# A nanobody against a rubrerythrin domain

The chemical problem at this site was its mixed character: a helical surface where hydrophobic side chains lay between a run of glutamates and several basic residues. A binder had to cover the greasy part while accommodating the charges around it. The target was a rubrerythrin diiron-binding domain-containing protein from Rhodospirillales, possibly just one domain of it, and the binder was a nanobody.

Target sequence: MTTKVALFLAHALAMENEAADRYDELADSMEVHNNQDVADLFRQMSKFSRLHGASVAERASKYDLPKLKSWQYRWNTPEPPEVGTPGAAHYMMTAWHALDFALENEKRGHRFYADEAAGSDDKDVRALAAEMAEEEQEHVAELEKWIARTPKPENDWADDPDDALVAD

Starting nanobody: EVQLVESGGGLVQTGGSLRLSCTASGSISIFKLMGWYRQVPGTQYELVAGILRDGATYYEDSVKGRFTISRDNAKNTLYLQMNSLKPEDTGMYYCAGHYRPFEVDSWGQGTQVTVSS

Backbone model:
């Protein structure tokens, strides 16, 4: 029988490894598109996700972890990368879209941990989930800082019906 | 607030060993994460090995099996045992302490490791 702690640890481990893999891919893409400072951020994010995964794996070493299906932890992508119009921005081709993609997925991870911290009927899961929610919030905060100072691609501003932008 | 001072760097031949030490001016138990960062000129700092307060360790793939991070909370000292050294291990090694994952809260001054072929 899988304990609630073992199931939670399996989910956390899979999420941290998924994030690390996606951050390496995003970093590779940012390098190719000459966004080296954002690439460096994603490399750092990958390394810390690997570290958090190692911490989870160490905590999990005394449990039989259940296997998870990929859709339980995999980052969502908005469209397949190969469905592109020539010249159109893809989430991996601009710094702003890559940061927004990472941010959206980190917020989903934070919600998972926050929900477990608030709602699990296992005391150890609640405590661990609260710790991991705090870690995920640090990731969210860093990404929010970076996206706030990264220009959104031009094509939205001229056509945006926002009164402030139009009035200018 | 907590000052970190590295030692143990130097020049060593390929295949050799070095032990880096990092002595803190106060308790290292305050750090959630401590680690050794390496900077090769023209690159950013990279975490080579890390150790969490609970003892869990992390190693970059290029050093796994060759490097060992450890700490002694009673002596407020972090160690990096570096074995089977290669020329690509050359760089400035920094001891660092973190309260949070994206900000290094204490940095050492660095110690140079040079591995000759």
């Amino acid at each position: 029988m899988t304990t609630k702690v073992a199931l939670f640890l399996a989910h956390a481990l899979a999420m941290e490894n998924e994030a690390a893999d996606r951050y390496d891919e995003l970093a590779d893409s940012m390098e190719v598109h000459n966004n080296q400072d954002v690439a460096d951020l994603f490399r750092q994010m990958s390394k810390f996700s690997r570290l958090h995964g190692a911490s989870v794996a160490e905590r999990a070493s005394k449990y039989d972890l259940p296997k998870l299906k990929s859709w339980q932890y995999r980052w969502n992508t908005p469209e397949p990368p190969e469905v592109g119009t020539p010249g159109a921005a893809h989430y991996m081709m601009t710094a702003w879209h890559a940061l927004d993609f990472a941010l959206e997925n980190e917020k989903r991870g934070h919600r998972f941990y926050a929900d477990e911290a608030a709602g699990s009927d296992d005391k150890d899961v609640r405590a661990l989930a609260a710790e991991m929610a705090e870690e995920e919030q640090e990731h969210v905060a860093e990404l929010e800082k970076w996206i706030a100072r990264t220009p959104k691609p031009e094509n939205d501003w001229a056509d945006d019906p926002d009164d402030a932008l139009v009035a200018d | 607030e907590v000052q970190l001072v590295e030692s143990g760097g130097g020049l060593v031949q390929t295949g050799g060993s070095l032990r880096l030490s990092c002595t803190a001016s106060g308790s290292i138990s305050i750090f959630k994460l401590m680690g050794w960062y390496r900077q090769v000129p023209g690159t950013q700092y990279e975490l080579v090995a890390g150790i969490l307060r609970d003892g869990a360790t992390y190693y970059e793939d290029s050093v796994k099996g060759r490097f060992t991070i450890s700490r002694d909370n009673a002596k407020n000292t972090l160690y990096l045992q570096m074995n089977s050294l290669k020329p690509e291990d050359t760089g400035m090694y920094y001891c660092a302490g973190h309260y949070r994952p994206f900000e290094v809260d204490s940095w050492g001054q660095g110690t140079q490791v040079t591995v000759s072929s």

All structures and outcomes here came from computation, not experiment. Numbering runs sequentially along each chain, without an antibody scheme. A script chose the edits, each made on the baseline, the best design up to that point.

## CDR1 and CDR2 against the helices

In the A56Y variant, the binder's predicted hold on the target was weaker. A56, in CDR2, had rested against target S55. With tyrosine there the binder had no reliable pose, perhaps because the ring needed more room than was available.

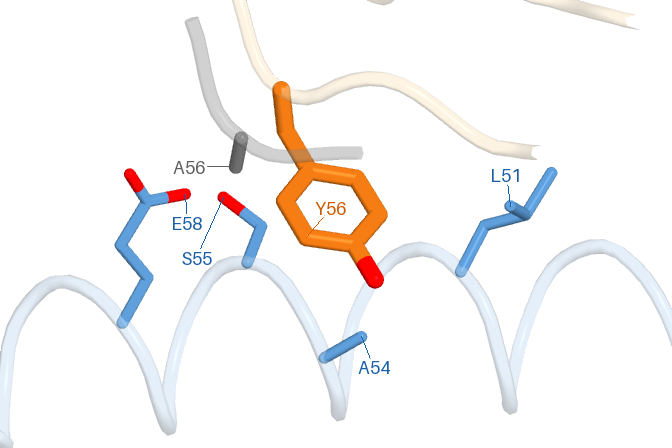
A56Y near target L51, A54, S55 and E58, with the old side chain gray, the new one orange and target residues blue. Here and below, any dashes link polar atoms that lie close in one sampled model; the text follows the consensus of the predictions, so the two can differ.

The next design carried K32R, in CDR1, and its predicted affinity fell. K32 had formed a salt bridge with target E135. Arginine kept the charge, yet the complex could not be modelled with confidence, and the contacts did not explain why.

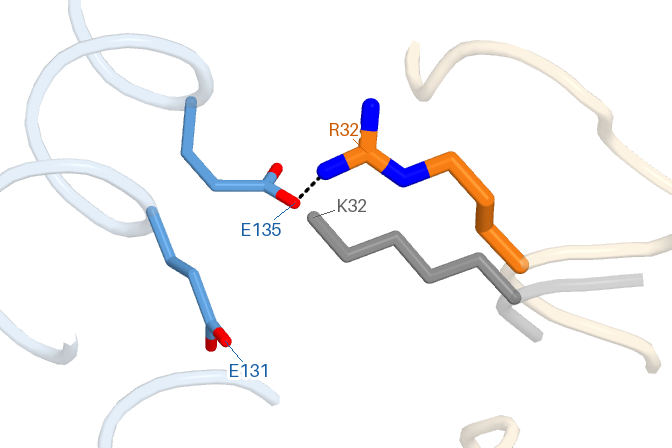
K32R beside target E131 and E135.

Predicted affinity after L52F, in CDR2, was reduced. L52 had lain against target L51. Phenylalanine was still hydrophobic, but the pose became uncertain, possibly because a rigid ring fitted poorly.

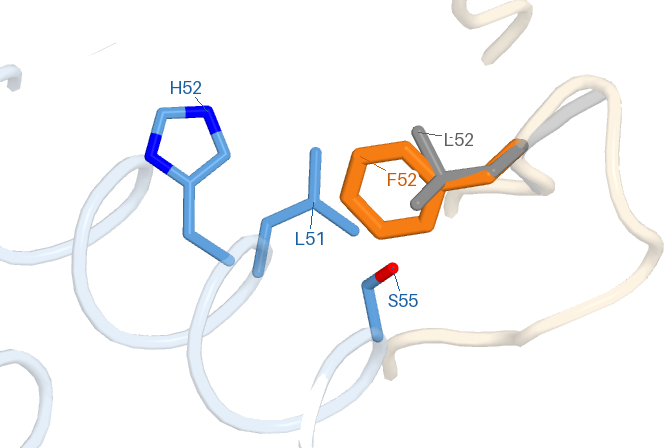
L52F, overlaid on the earlier pose, with target L51, H52 and S55.

D54Y/Y58E, both in CDR2, was a predicted loss for binding. D54 had only grazed target S55 and R59, while Y58 had packed against target R50 and L51. No dependable pose emerged, and the two edits could not be judged separately.

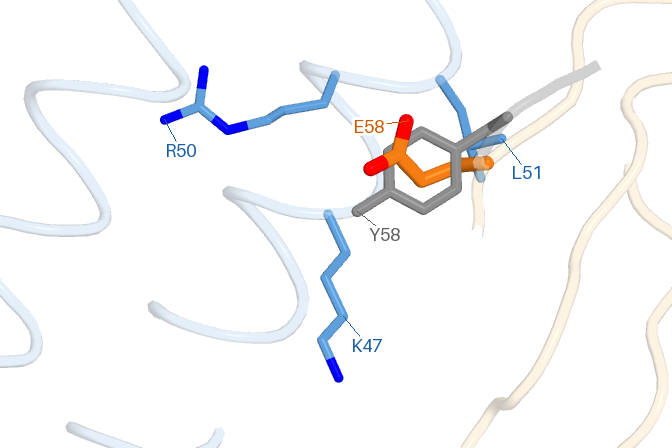
Y58E beside target K47, R50 and L51.

With L52R, the binder's modelled grip was weaker. The leucine contact with target L51 was exchanged for a long, positive side chain that found no convincing placement, despite the target's nearby glutamates.

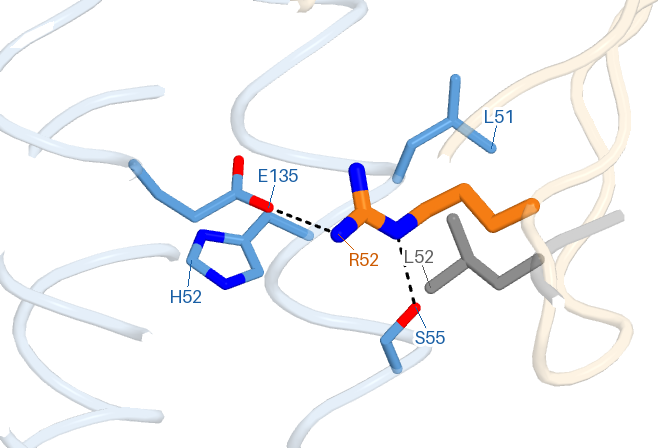
L52R among target L51, H52, S55 and E135.

The binder was then modified by K32V/Y58D, and its expected affinity fell. This removed both the charge that had paired with target E135 and the ring that had covered target R50 and L51. Either loss could have accounted for the unsettled pose.

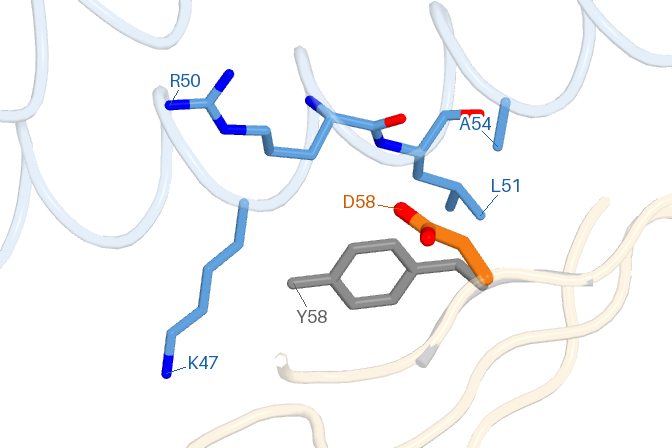
Y58D, overlaid on the earlier pose, with target K47, R50, L51 and A54.

## CDR3 and its neighbouring loops

After F102K, in CDR3, computed affinity was reduced. F102 had nestled among target M45, F48, E138, H139 and E142. Lysine gave no reliable pose, suggesting that this spot needed ring packing more than a countercharge for its glutamates.

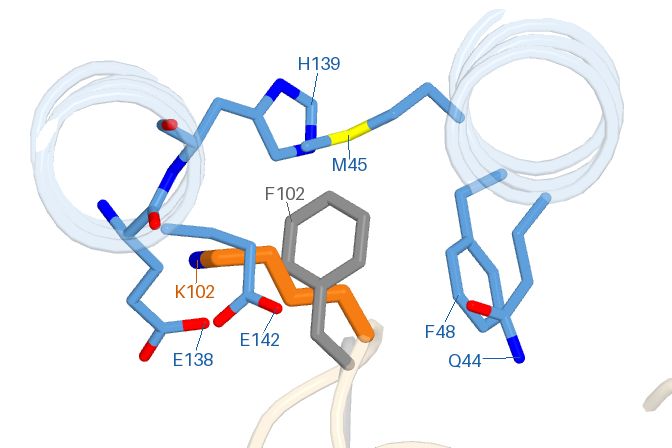
F102K among target Q44, M45, F48, E138, H139 and E142.

K32R/P101F was a predicted gain for binding and became the baseline. In CDR3, P101 had touched target F48 and E138. F101 packed against target F48, H52 and E135 and made a backbone hydrogen bond to E138. Binder R32 formed salt bridges with target E135 and E138, and binder E60 gained one with target K47. Since K32R alone had fared worse, the phenylalanine probably mattered, either itself or in combination with the arginine; P101F was never tested alone.

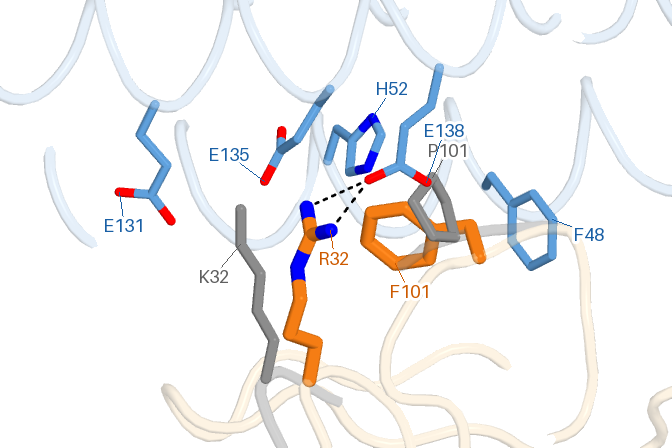
P101F and K32R with target F48, H52, E131, E135 and E138.

In the G50R/F102L variant, the predicted hold was much weaker. G50, in CDR2, had scarcely reached target L51, and F102 had filled the spot beside target M45 and F48. Crowding by arginine or loss of the ring might have explained why no trustworthy pose remained.

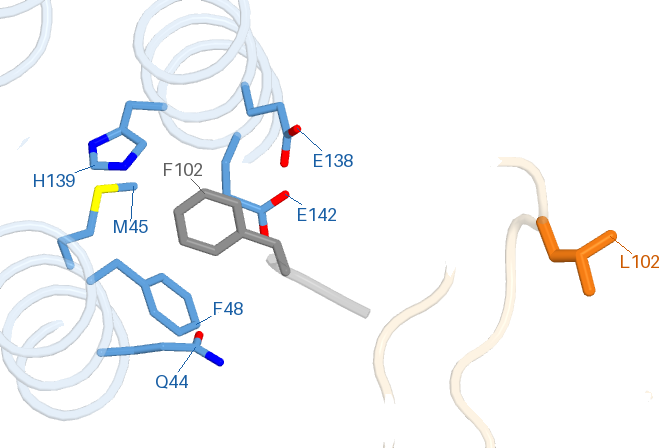
F102L, overlaid on the earlier pose, with target M45, F48, E138, H139 and E142.

## CDR2 along target residues 47 to 55

With A56Y/Y58L, predicted affinity fell sharply. In this baseline, binder A56 sat against target A54 and S55, and binder Y58 against target K47 and L51. The pose became uncertain, as it had with A56Y alone, so the leucine's share was unclear.

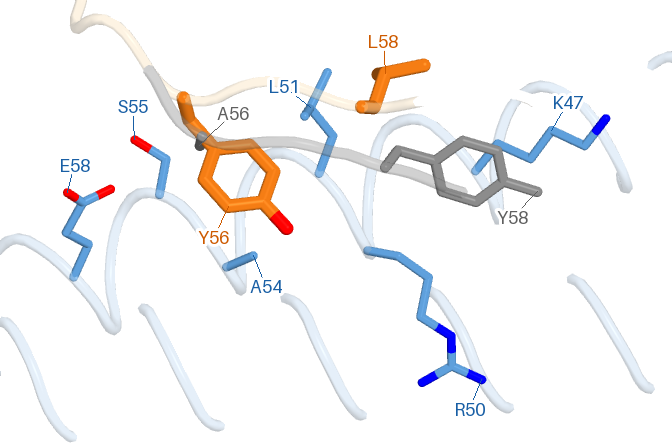
A56Y and Y58L with target K47, R50, L51, A54, S55 and E58.

Expected affinity after A56Y/H98Y was greatly reduced. H98, in CDR3, had made no consistent target contact, whereas A56 had lain close against the helix. Again no pose was convincing. Tyrosine at 56 was the likelier cause, although an indirect effect through CDR3 remained possible.

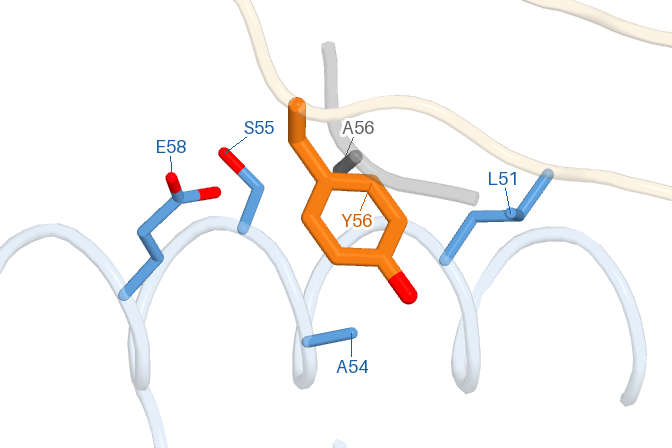
A56Y near target L51, A54, S55 and E58.

L52F, repeated on this baseline, was a large predicted loss for binding. Replacing the leucine that touched target L51 once more left the pose unresolved, so the ring suited neither background.

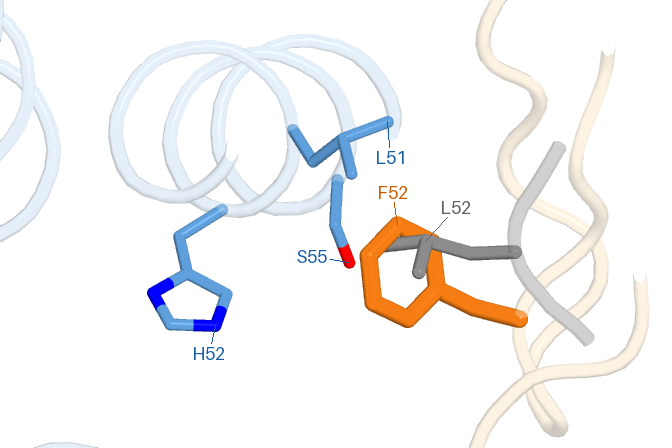
L52F beside target L51, H52 and S55.

In the L52K variant, the binder's predicted hold was much stronger, and this design became the baseline. K52 kept leucine's packing against target L51, adding a hydrogen bond to target S55 and a salt bridge with target E135. Its methylenes apparently served the hydrophobic role while its amine reached polar partners. Meanwhile binder R32 gave up E135, binder F101 packed against target E138, and binder D54 came near the like-charged target E131. Arginine's earlier setback at position 52 could have reflected its bulkier tip or the different background, which lacked K32R/P101F.

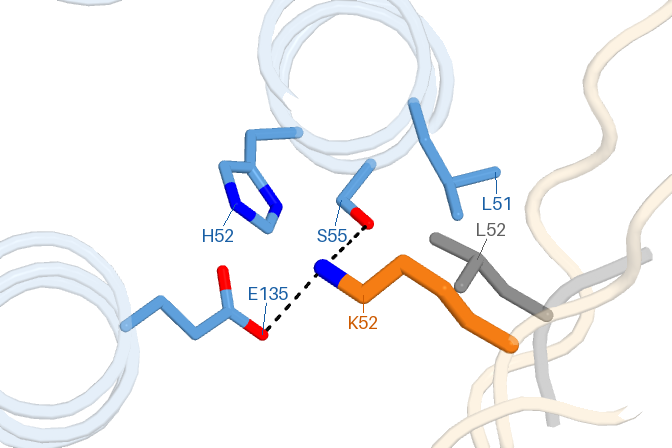
L52K among target L51, H52, S55 and E135.

## The F48 patch and the polar rim

The next design combined L33F/F102H, and its computed affinity fell steeply. L33, in CDR1, had packed against target F48 and L51, and F102 against F48 and its surroundings. No reliable pose survived. Extra bulk at 33 or a more polar ring at 102 could each have disturbed this patch.

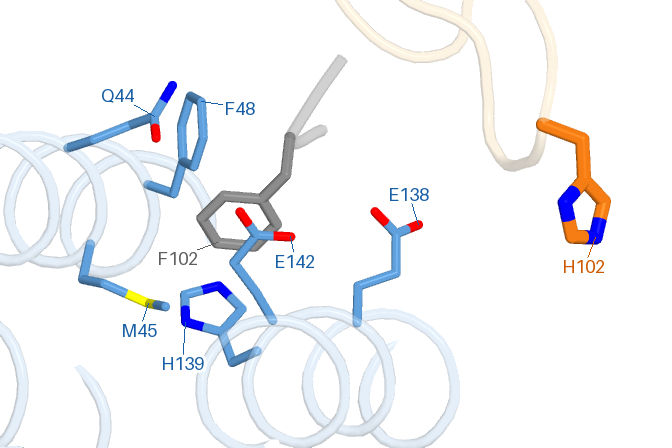
F102H, overlaid on the earlier pose, with target M45, F48, E138, H139 and E142.

Predicted affinity after D54T was reduced. By now D54 was hydrogen-bonded to target S55 and salt-bridged to target R59, though close to target E131. Threonine merely brushed S55 and E131. Removing the like-charge pairing, even with a new salt bridge from binder K52 to E131, apparently did not repay the lost polar bonds.

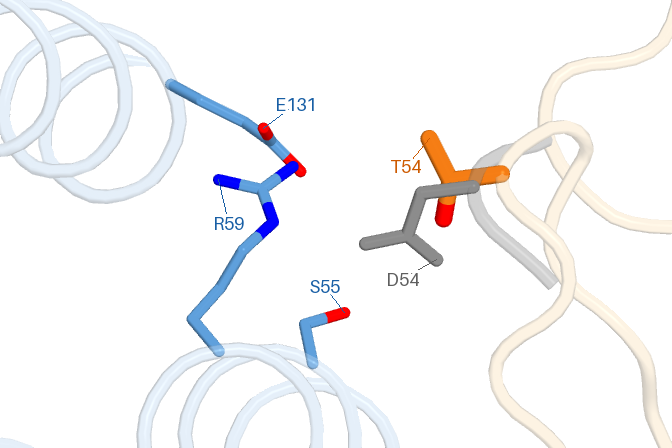
D54T with target S55, R59 and E131.

F101M was a large predicted loss for binding. Methionine kept the contact with target F48 and the backbone hydrogen bond to target E138, but lost the ring's packing against target H52, E135 and E138. Binder R32 regained its salt bridge with E135, which did not compensate. The breadth of the aromatic ring seemed to be what counted.

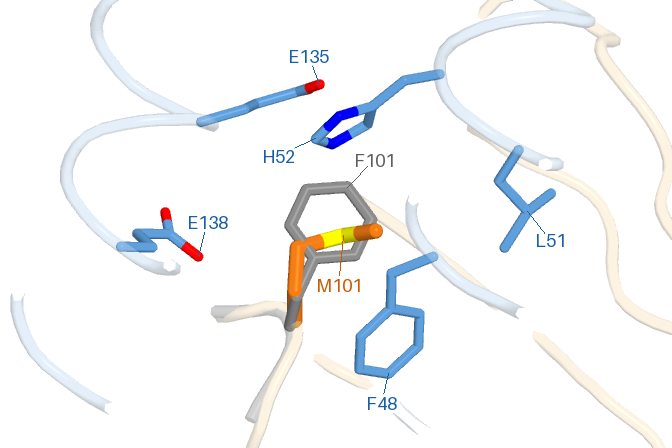
F101M among target F48, L51, H52, E135 and E138.

## What this target wants from a binder

The best design carried K32R/L52K/P101F. It had a confidently modelled interface and was predicted to bind far better than the starting nanobody.

Final nanobody: EVQLVESGGGLVQTGGSLRLSCTASGSISIFRLMGWYRQVPGTQYELVAGIKRDGATYYEDSVKGRFTISRDNAKNTLYLQMNSLKPEDTGMYYCAGHYRFFEVDSWGQGTQVTVSS

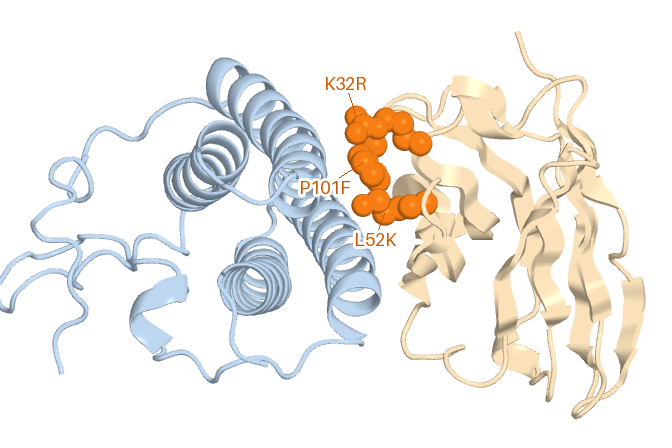
The final complex, with the target pale blue, the binder pale orange and side chains that differ from the start as orange spheres.

The predictions favored hydrophobic cover over target F48 and L51. Phenylalanines at binder positions 101 and 102 packed against F48, binder L33 touched both residues, and binder Y58 lay across target K47, R50 and L51. The evidence was firmest for the phenylalanines, since L33 and Y58 were only changed alongside other edits.

Around that core, they favored well-placed charges. Binder K52 spanned from target L51 to S55 and E135, binder R32 paired with target E134 and E138, and binder R100 also paired with E138. Aspartate at binder position 54 was worth keeping for target S55 and R59, and position 56 appeared to need a small side chain such as alanine.

The models argued against aromatic rings at binder positions 52 and 56, methionine at 101 and lysine at 102. Positive charge alone was not enough near these glutamates: arginine at 52 fared worse on the starting design, and arginine at 32 appeared in improved designs only together with F101.